# A nanobody against a Xanthomonas oryzae helix-turn-helix protein

The starting design was a 118-residue nanobody modelled against a helix-turn-helix domain-containing protein from Xanthomonas oryzae, possibly just one domain of it. All structures and effects on binding described here were computed, not measured.

Target: MGRPAKPLVVSADDRVQLESMARSQSLPAALSRRAQMILRMADGEPQTAIAHRYGVSRPTVTLWRTRYRERGIAGLHNELKPGRPRTTR

Starting nanobody: QVQLVESGGGLVQAGGSLRLSCVVSGSYSSNYEVGWYRQAPGKQRELVAAIYSAGFTIYVDSVKGRFTISKDNAKKTVYLQMNSLKPEDTADYFCNLRNLDPDDDEVWGQGTQVTVSS

Here is the predicted structure of the unmutated complex.
């Protein structure tokens, strides 16, 4: 039981790029899935429904909403921690 | 096996331009991502821009409209054109290549310093 969530504000330009990312077969699957989540939040789908649909925790959905609000599409990139040089290859 | 060499850094006045180059050598997947990252003293390394082998690009908001990432497949080189530079852009700039098939294996370059004076 919960109140309907306010739709996430997504610009027209961002929506075009997110739709392209969501359909891509060449991008990492995780990146495409995050774009799908953002689009669903923009359409007003509750975060709990999104979490259930994708088999992830509610905090995971909240993470991606927050990252998008703070950093836009770049926030969806798979850089959760600073990268470091590999010592052996 | 894969090696990345950055070049093009230097000292430039605010408002100026620089073009960074990342030359990629060795064997890598036909499905890949190259990203430019930067690290200012005392700060965490952050993404600046990324380009995917299929041509898709991503930019952080602070550089949109000022920076352009591009690639030249014949030269195995990824560029970062940096226009309208600001002192806040001062950092070590690193390129990174990730193979996207079959896994997320990644390689870093050694970096090139960009200093923007006011």
């Amino acid at each position: 039981m919960g109140r309907p969530a306010k739709p996430l504000v997504v610009s027209a330009d961002d929506r075009v790029q997110l739709e392209s990312m969501a359909r891509s077969q060449s991008l990492p699957a995780a990146l495409s899935r995050r774009a799908q989540m953002i689009l669903r939040m923009a359409d007003g789908e509750p975060q709990t429904a999104i979490a259930h649909r994708y088999g992830v925790s509610r905090p995971t959905v909240t993470l991606w909403r927050t990252r998008y609000r703070e950093r836009g599409i770049a926030g969806l990139h798979n850089e959760l921690k600073p990268g470091r040089p590999r010592t052996t290859r | 096996q894969v090696q990345l060499v950055e070049s093009g850094g230097g000292l430039v006045q605010a408002g100026g331009s620089l073009r960074l180059s990342c030359v990629v050598s060795g064997s890598y997947s036909s499905n890949y991502e190259v990203g430019w990252y930067r690290q200012a003293p005392g700060k965490q390394r952050e993404l600046v821009a990324a380009i995917y082998s299929a041509g898709f690009t991503i930019y952080v908001d602070s550089v949109k409209g000022r920076f352009t990432i591009s690639k030249d497949n014949a030269k195995k080189t990824v560029y970062l054109q940096m226009n309208s530079l600001k002192p806040e852009d001062t950092a070590d700039y690193f390129c990174n290549l990730r193979n996207l098939d079959p896994d997320d294996d990644e390689v870093w370059g050694q970096g090139t310093q960009v200093t923007v004076s006011s």

Nanobody residues are numbered sequentially, not by an antibody scheme. In CDR2, Y52 lay against target L27 and P28, F56 against Q17, M21 and L27, and I58 against A74, while the T57 backbone hydrogen-bonded to Q17. In CDR1, N31 hydrogen-bonded to the backbone of target S26, and E33 to H77. CDR3 placed L100 on target P28 and formed a salt bridge from D105 to R89. Framework residues Y37, L47 and V60 met target E79, H77 and A74, respectively.

## A50T

The CDR2 swap A50T was predicted to strengthen binding. Threonine, like alanine, only grazed target H77, but the nanobody repositioned and its F56 reached target S20. The larger, branched side chain may have helped indirectly by adjusting how CDR2 sat. This variant became the parent sequence.

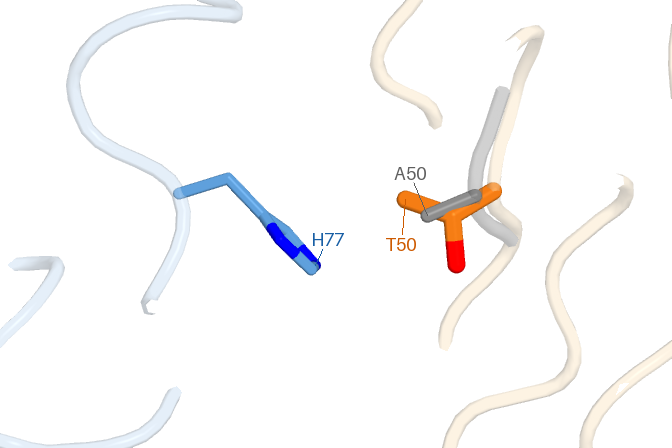
A50T beside target H77, with the old side chain in gray, the new one in orange and the target in blue. Dashes in these pictures mark polar contacts in a single prediction; a bond that most other predictions lack is treated as absent in the text.

## I58W and D103Q

With I58W and D103Q, computed binding went down sharply. No reliable binding arrangement emerged. Nanobody I58 had rested on target A74, whereas D103 in CDR3 had no stable partner, so crowding by tryptophan is a plausible but unisolated cause.

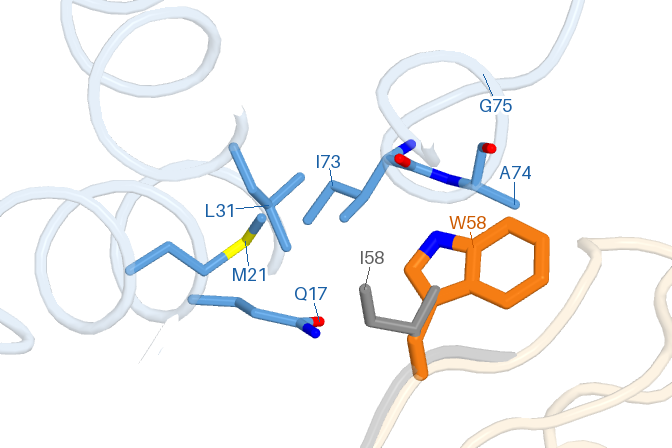
I58W laid onto the earlier pose, near target M21, I73 and A74.

## A54G and F56I

Together, A54G and F56I were predicted to be beneficial. Glycine kept alanine's marginal contact with target S26. As the nanobody resettled, isoleucine gave up phenylalanine's contacts with polar Q17 and S20 but kept hydrophobic M21 and L27, which suit an aliphatic side chain. Both swaps entered the parent sequence.

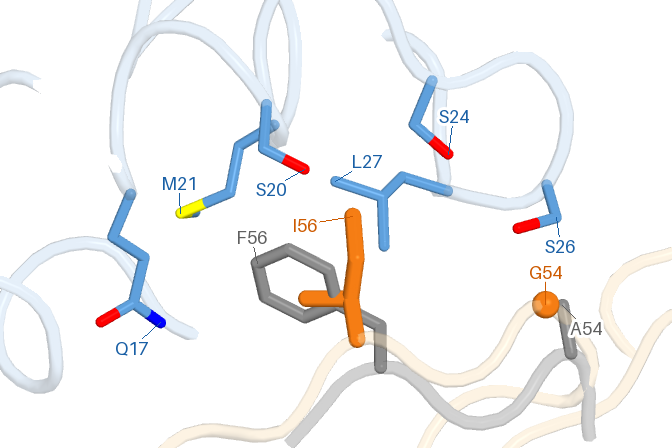
F56I and A54G with target Q17, S20, M21, S26 and L27.

## I56F

The reversal I56F had a negative predicted effect. The ring regained target Q17, the binding position changed, and nanobody E33 pressed against target H77. Despite these added contacts, isoleucine was preferred with G54 held constant, perhaps because it fitted M21 and L27 more snugly. The parent sequence kept I56.

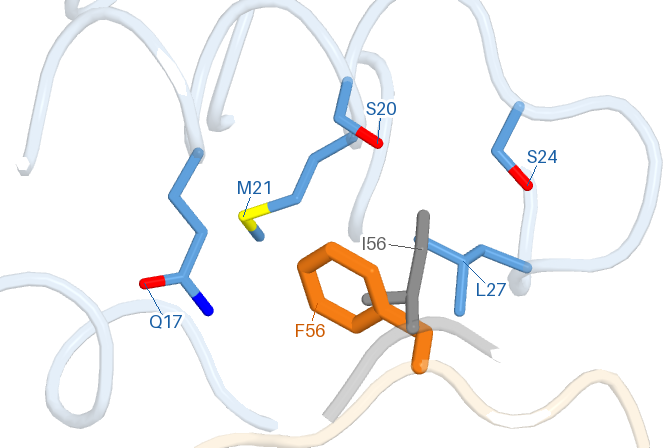
I56F near target Q17, M21 and L27.

## Y52F

Y52F was predicted to be roughly neutral. Phenylalanine covered target L27, P28 and L31 just as tyrosine had, and nanobody E33 gained contact with target H77. The hydroxyl thus seemed dispensable on this nonpolar patch, but Y52 stayed.

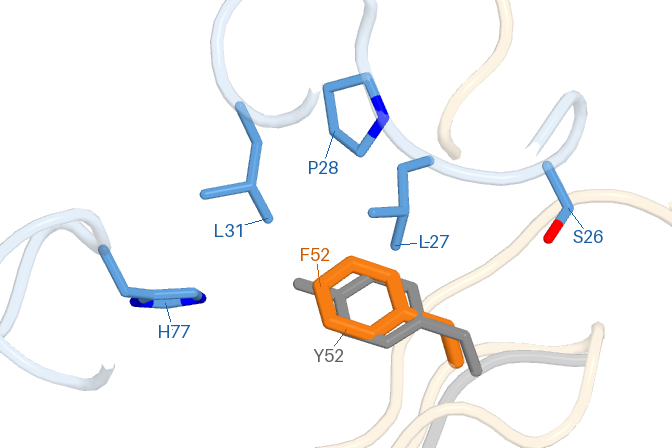
Y52F beside target L27, P28 and L31.

## D103G

Computed binding hardly changed with D103G. Neither residue at this CDR3 position held a lasting contact with the target, which probably explains why the charge could go. The parent sequence was unchanged.

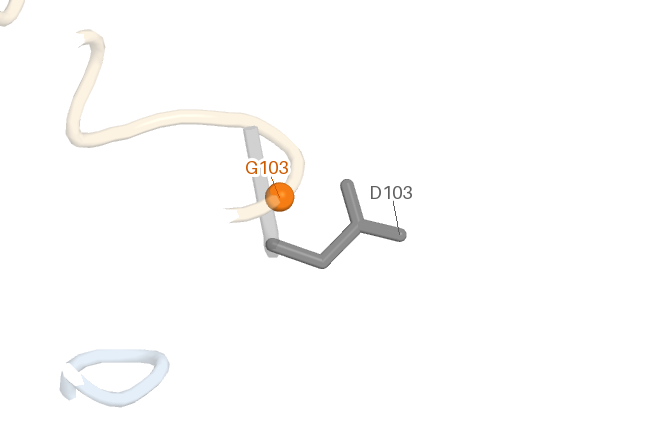
D103G, with no target residue close enough to be drawn.

## I58F and E106F

The pair I58F and E106F was predicted to weaken binding greatly. The complex could no longer be modelled with confidence. Nanobody I58 had been seated on target I73 and A74, while E106 had only skimmed R86. An aromatic at 58 may again have been too bulky, though E106F could have contributed.

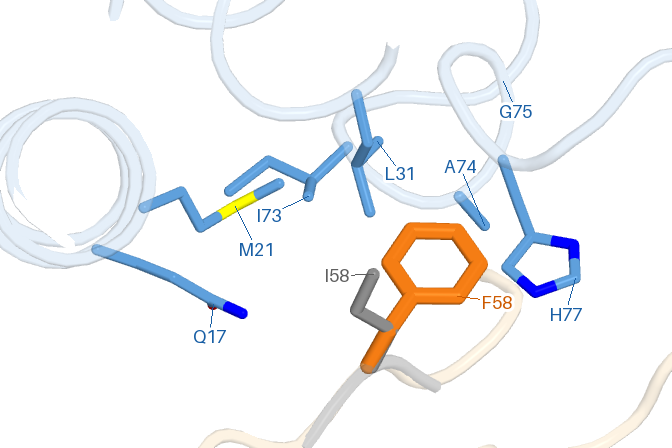
I58F laid onto the earlier pose, near target I73, A74 and H77.

## I58V

On its own, I58V was predicted to be strongly deleterious. Valine is only a methylene shorter than isoleucine, yet the nanobody had no dependable placement. Isoleucine's full reach was probably needed against the helical target residues I73 and A74. Alongside the aromatic variants, this suggested a narrow size tolerance.

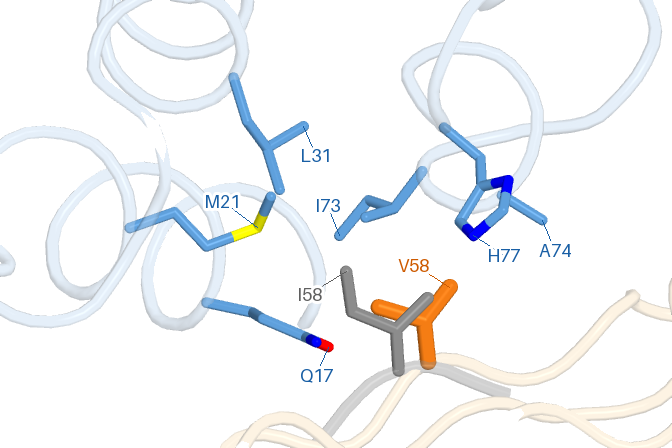
I58V near target M21, L31, I73 and A74.

## T50A, Y52F and I56L

Combining T50A, Y52F and I56L sent computed binding far down. The nanobody moved, but each position kept its target partners: 50 faintly met H77, 52 covered L27, P28 and L31, and 56 lay on M21 and L27. The contacts therefore did not explain the loss. Since Y52F alone had been neutral in the predictions, losing T50 or changing the branching at 56 seemed likelier causes.

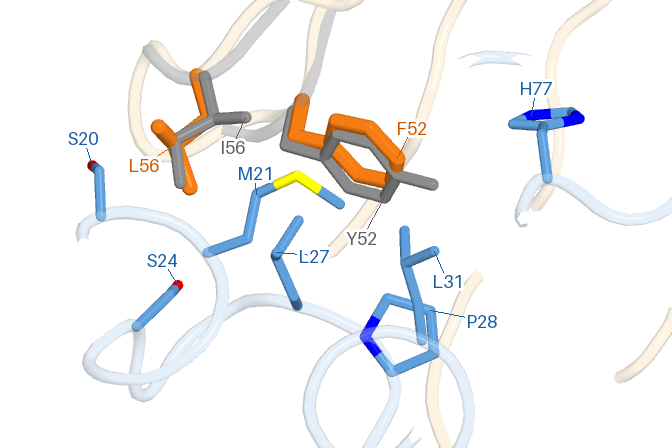
Y52F and I56L with target M21, L27, P28 and L31.

## T50A and L100H

The predicted effect of T50A with L100H was strongly negative. Alanine still brushed target H77, histidine took leucine's place on P28, and the reoriented nanobody brought its W108 onto target L80. No lost contact accounted for the drop. Undoing the earlier threonine swap may have mattered, but its share could not be separated from histidine's.

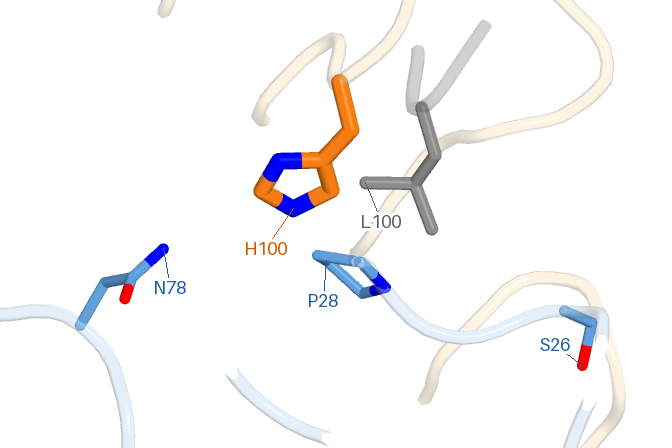
L100H near target S26, P28 and N78.

## Y52L

Computed binding fell steeply with Y52L. Tyrosine had spanned target L27, P28 and L31, and leucine yielded no trustworthy complex. Because phenylalanine had been tolerated, the patch appeared to need a flat aromatic ring, a common partner for proline, beyond simple hydrophobicity.

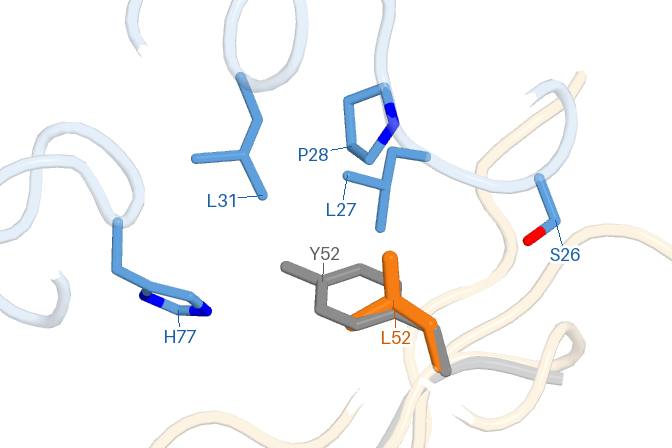
Y52L laid onto the earlier pose, beside target L27, P28 and L31.

## L100N, D103G and E106D

Computed binding went up with the CDR3 swaps L100N, D103G and E106D. Asparagine preserved leucine's contact with target P28, G103 remained clear of the target, and the shorter D106 lost a faint contact with R86. These contacts gave no clear reason for the gain. D103G alone had made little difference, hinting at the other swaps or the combination. All three joined the parent sequence.

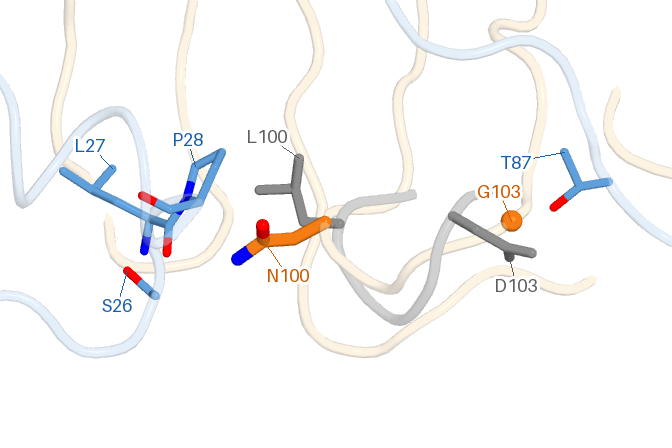
L100N and D103G near target S26, L27, P28 and T87, with the old binder laid onto the new pose.

## Y59D, N100A and D104V

A variant carrying Y59D, N100A and D104V was predicted to bind far more weakly. Position 59 stayed at the fringe of target A74, but alanine lost P28 and valine lost a glancing contact with R86. The nanobody shifted, and its R98 hydrogen-bonded to the backbone of target N78. Alanine may have been too short for P28, although no swap was isolated.

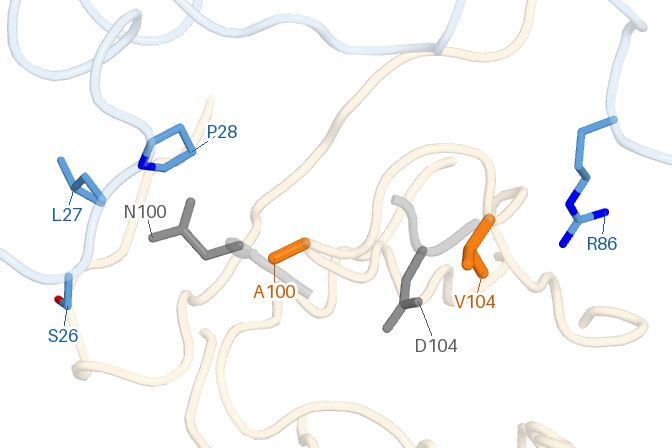
N100A and D104V with target S26, L27, P28 and R86.

## E33T and D104W

E33T plus D104W had a large negative predicted effect. The shorter, uncharged threonine lost glutamate's hydrogen bond and close contact with target H77, and W104 did not engage R86. Nanobody Y37 and Y52 formed hydrogen bonds to H77 and T50 moved against it, apparently without compensating. Losing E33 is a reasonable explanation, but D104W may have contributed.

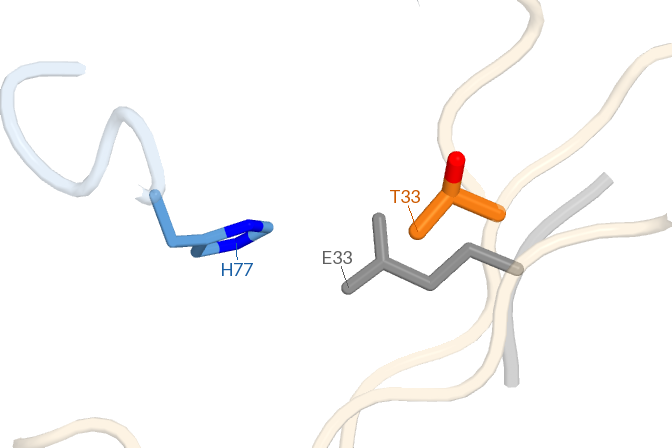
E33T beside target H77.

## Y52R and D105P

Y52R with D105P was predicted to be highly deleterious. The nanobody's placement became uncertain. Arginine put a flexible, charged side chain where a ring had covered target L27, P28 and L31, consistent with an aromatic requirement. Nanobody D105 no longer had a steady target partner in the parent sequence, but proline could have distorted CDR3.

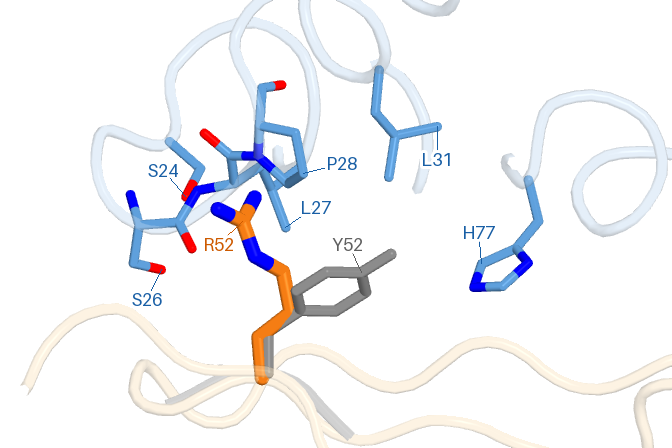
Y52R laid onto the earlier pose, near target L27, P28 and L31.

## R98K

The CDR3 swap R98K was predicted to weaken binding substantially. Arginine had lightly touched target H77, N78 and E79, while lysine held no persistent contact. Charge was conserved, so arginine's reach or broad guanidinium group may have mattered, though such faint contacts hardly explain so large a loss. R98 stayed.

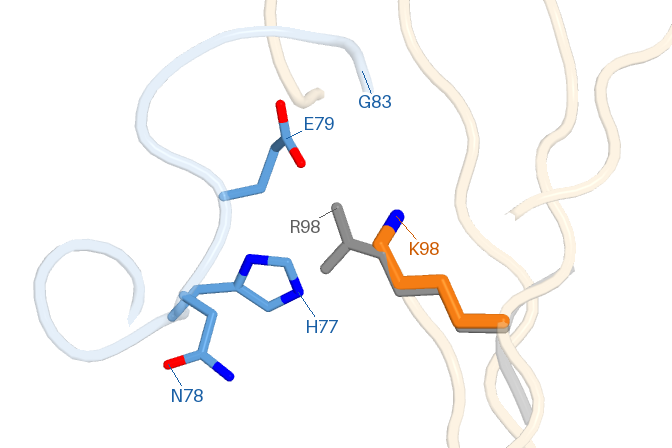
R98K near target H77, N78 and E79.

## The resulting design

The best design overall carried A50T, A54G, F56I, L100N, D103G and E106D, and its computed binding was far above that of the start.

Final nanobody: QVQLVESGGGLVQAGGSLRLSCVVSGSYSSNYEVGWYRQAPGKQRELVATIYSGGITIYVDSVKGRFTISKDNAKKTVYLQMNSLKPEDTADYFCNLRNNDPGDDDVWGQGTQVTVSS

Its interface was modelled with confidence and centred on CDR2, where the G54 backbone now hydrogen-bonded to target S26. Nanobody N31 also rested on S26, and L47 on target H77.

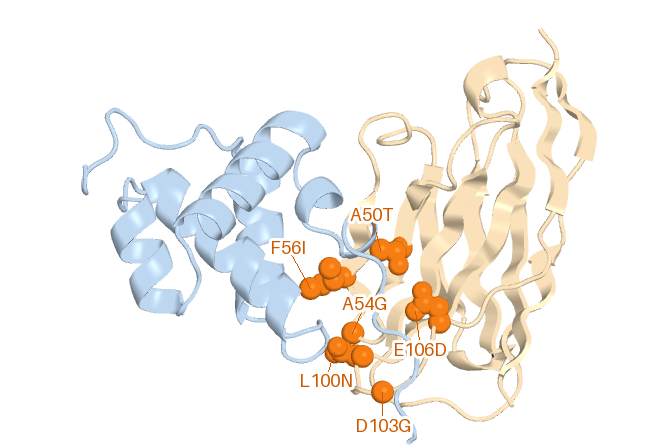
The final complex, with the target in pale blue, the binder in pale orange and side chains that differ from the start as orange spheres.

## What this target wants

The predictions favored a closely fitted hydrophobic CDR2: an aromatic ring at 52 over target L27, P28 and L31, isoleucine at 56 on M21 and L27, and isoleucine at 58 on I73 and A74. Backbone hydrogen bonds from nanobody 54 and 57 to target S26 and Q17 accompanied this core. Around target H77, they favored T50, R98 and, less directly, the hydrogen-bonding E33. Asparagine at 100 against target P28 and glycine at 54 were supported only in combinations, while 103 tolerated glycine.

They argued against leucine at 52, phenylalanine at 56, valine at 58 and lysine at 98. Aromatics at 58, arginine at 52 and alanine at 100 were also disfavored, though only alongside other swaps. Shape appeared to matter more than added contacts, and even conservative swaps could carry large predicted costs.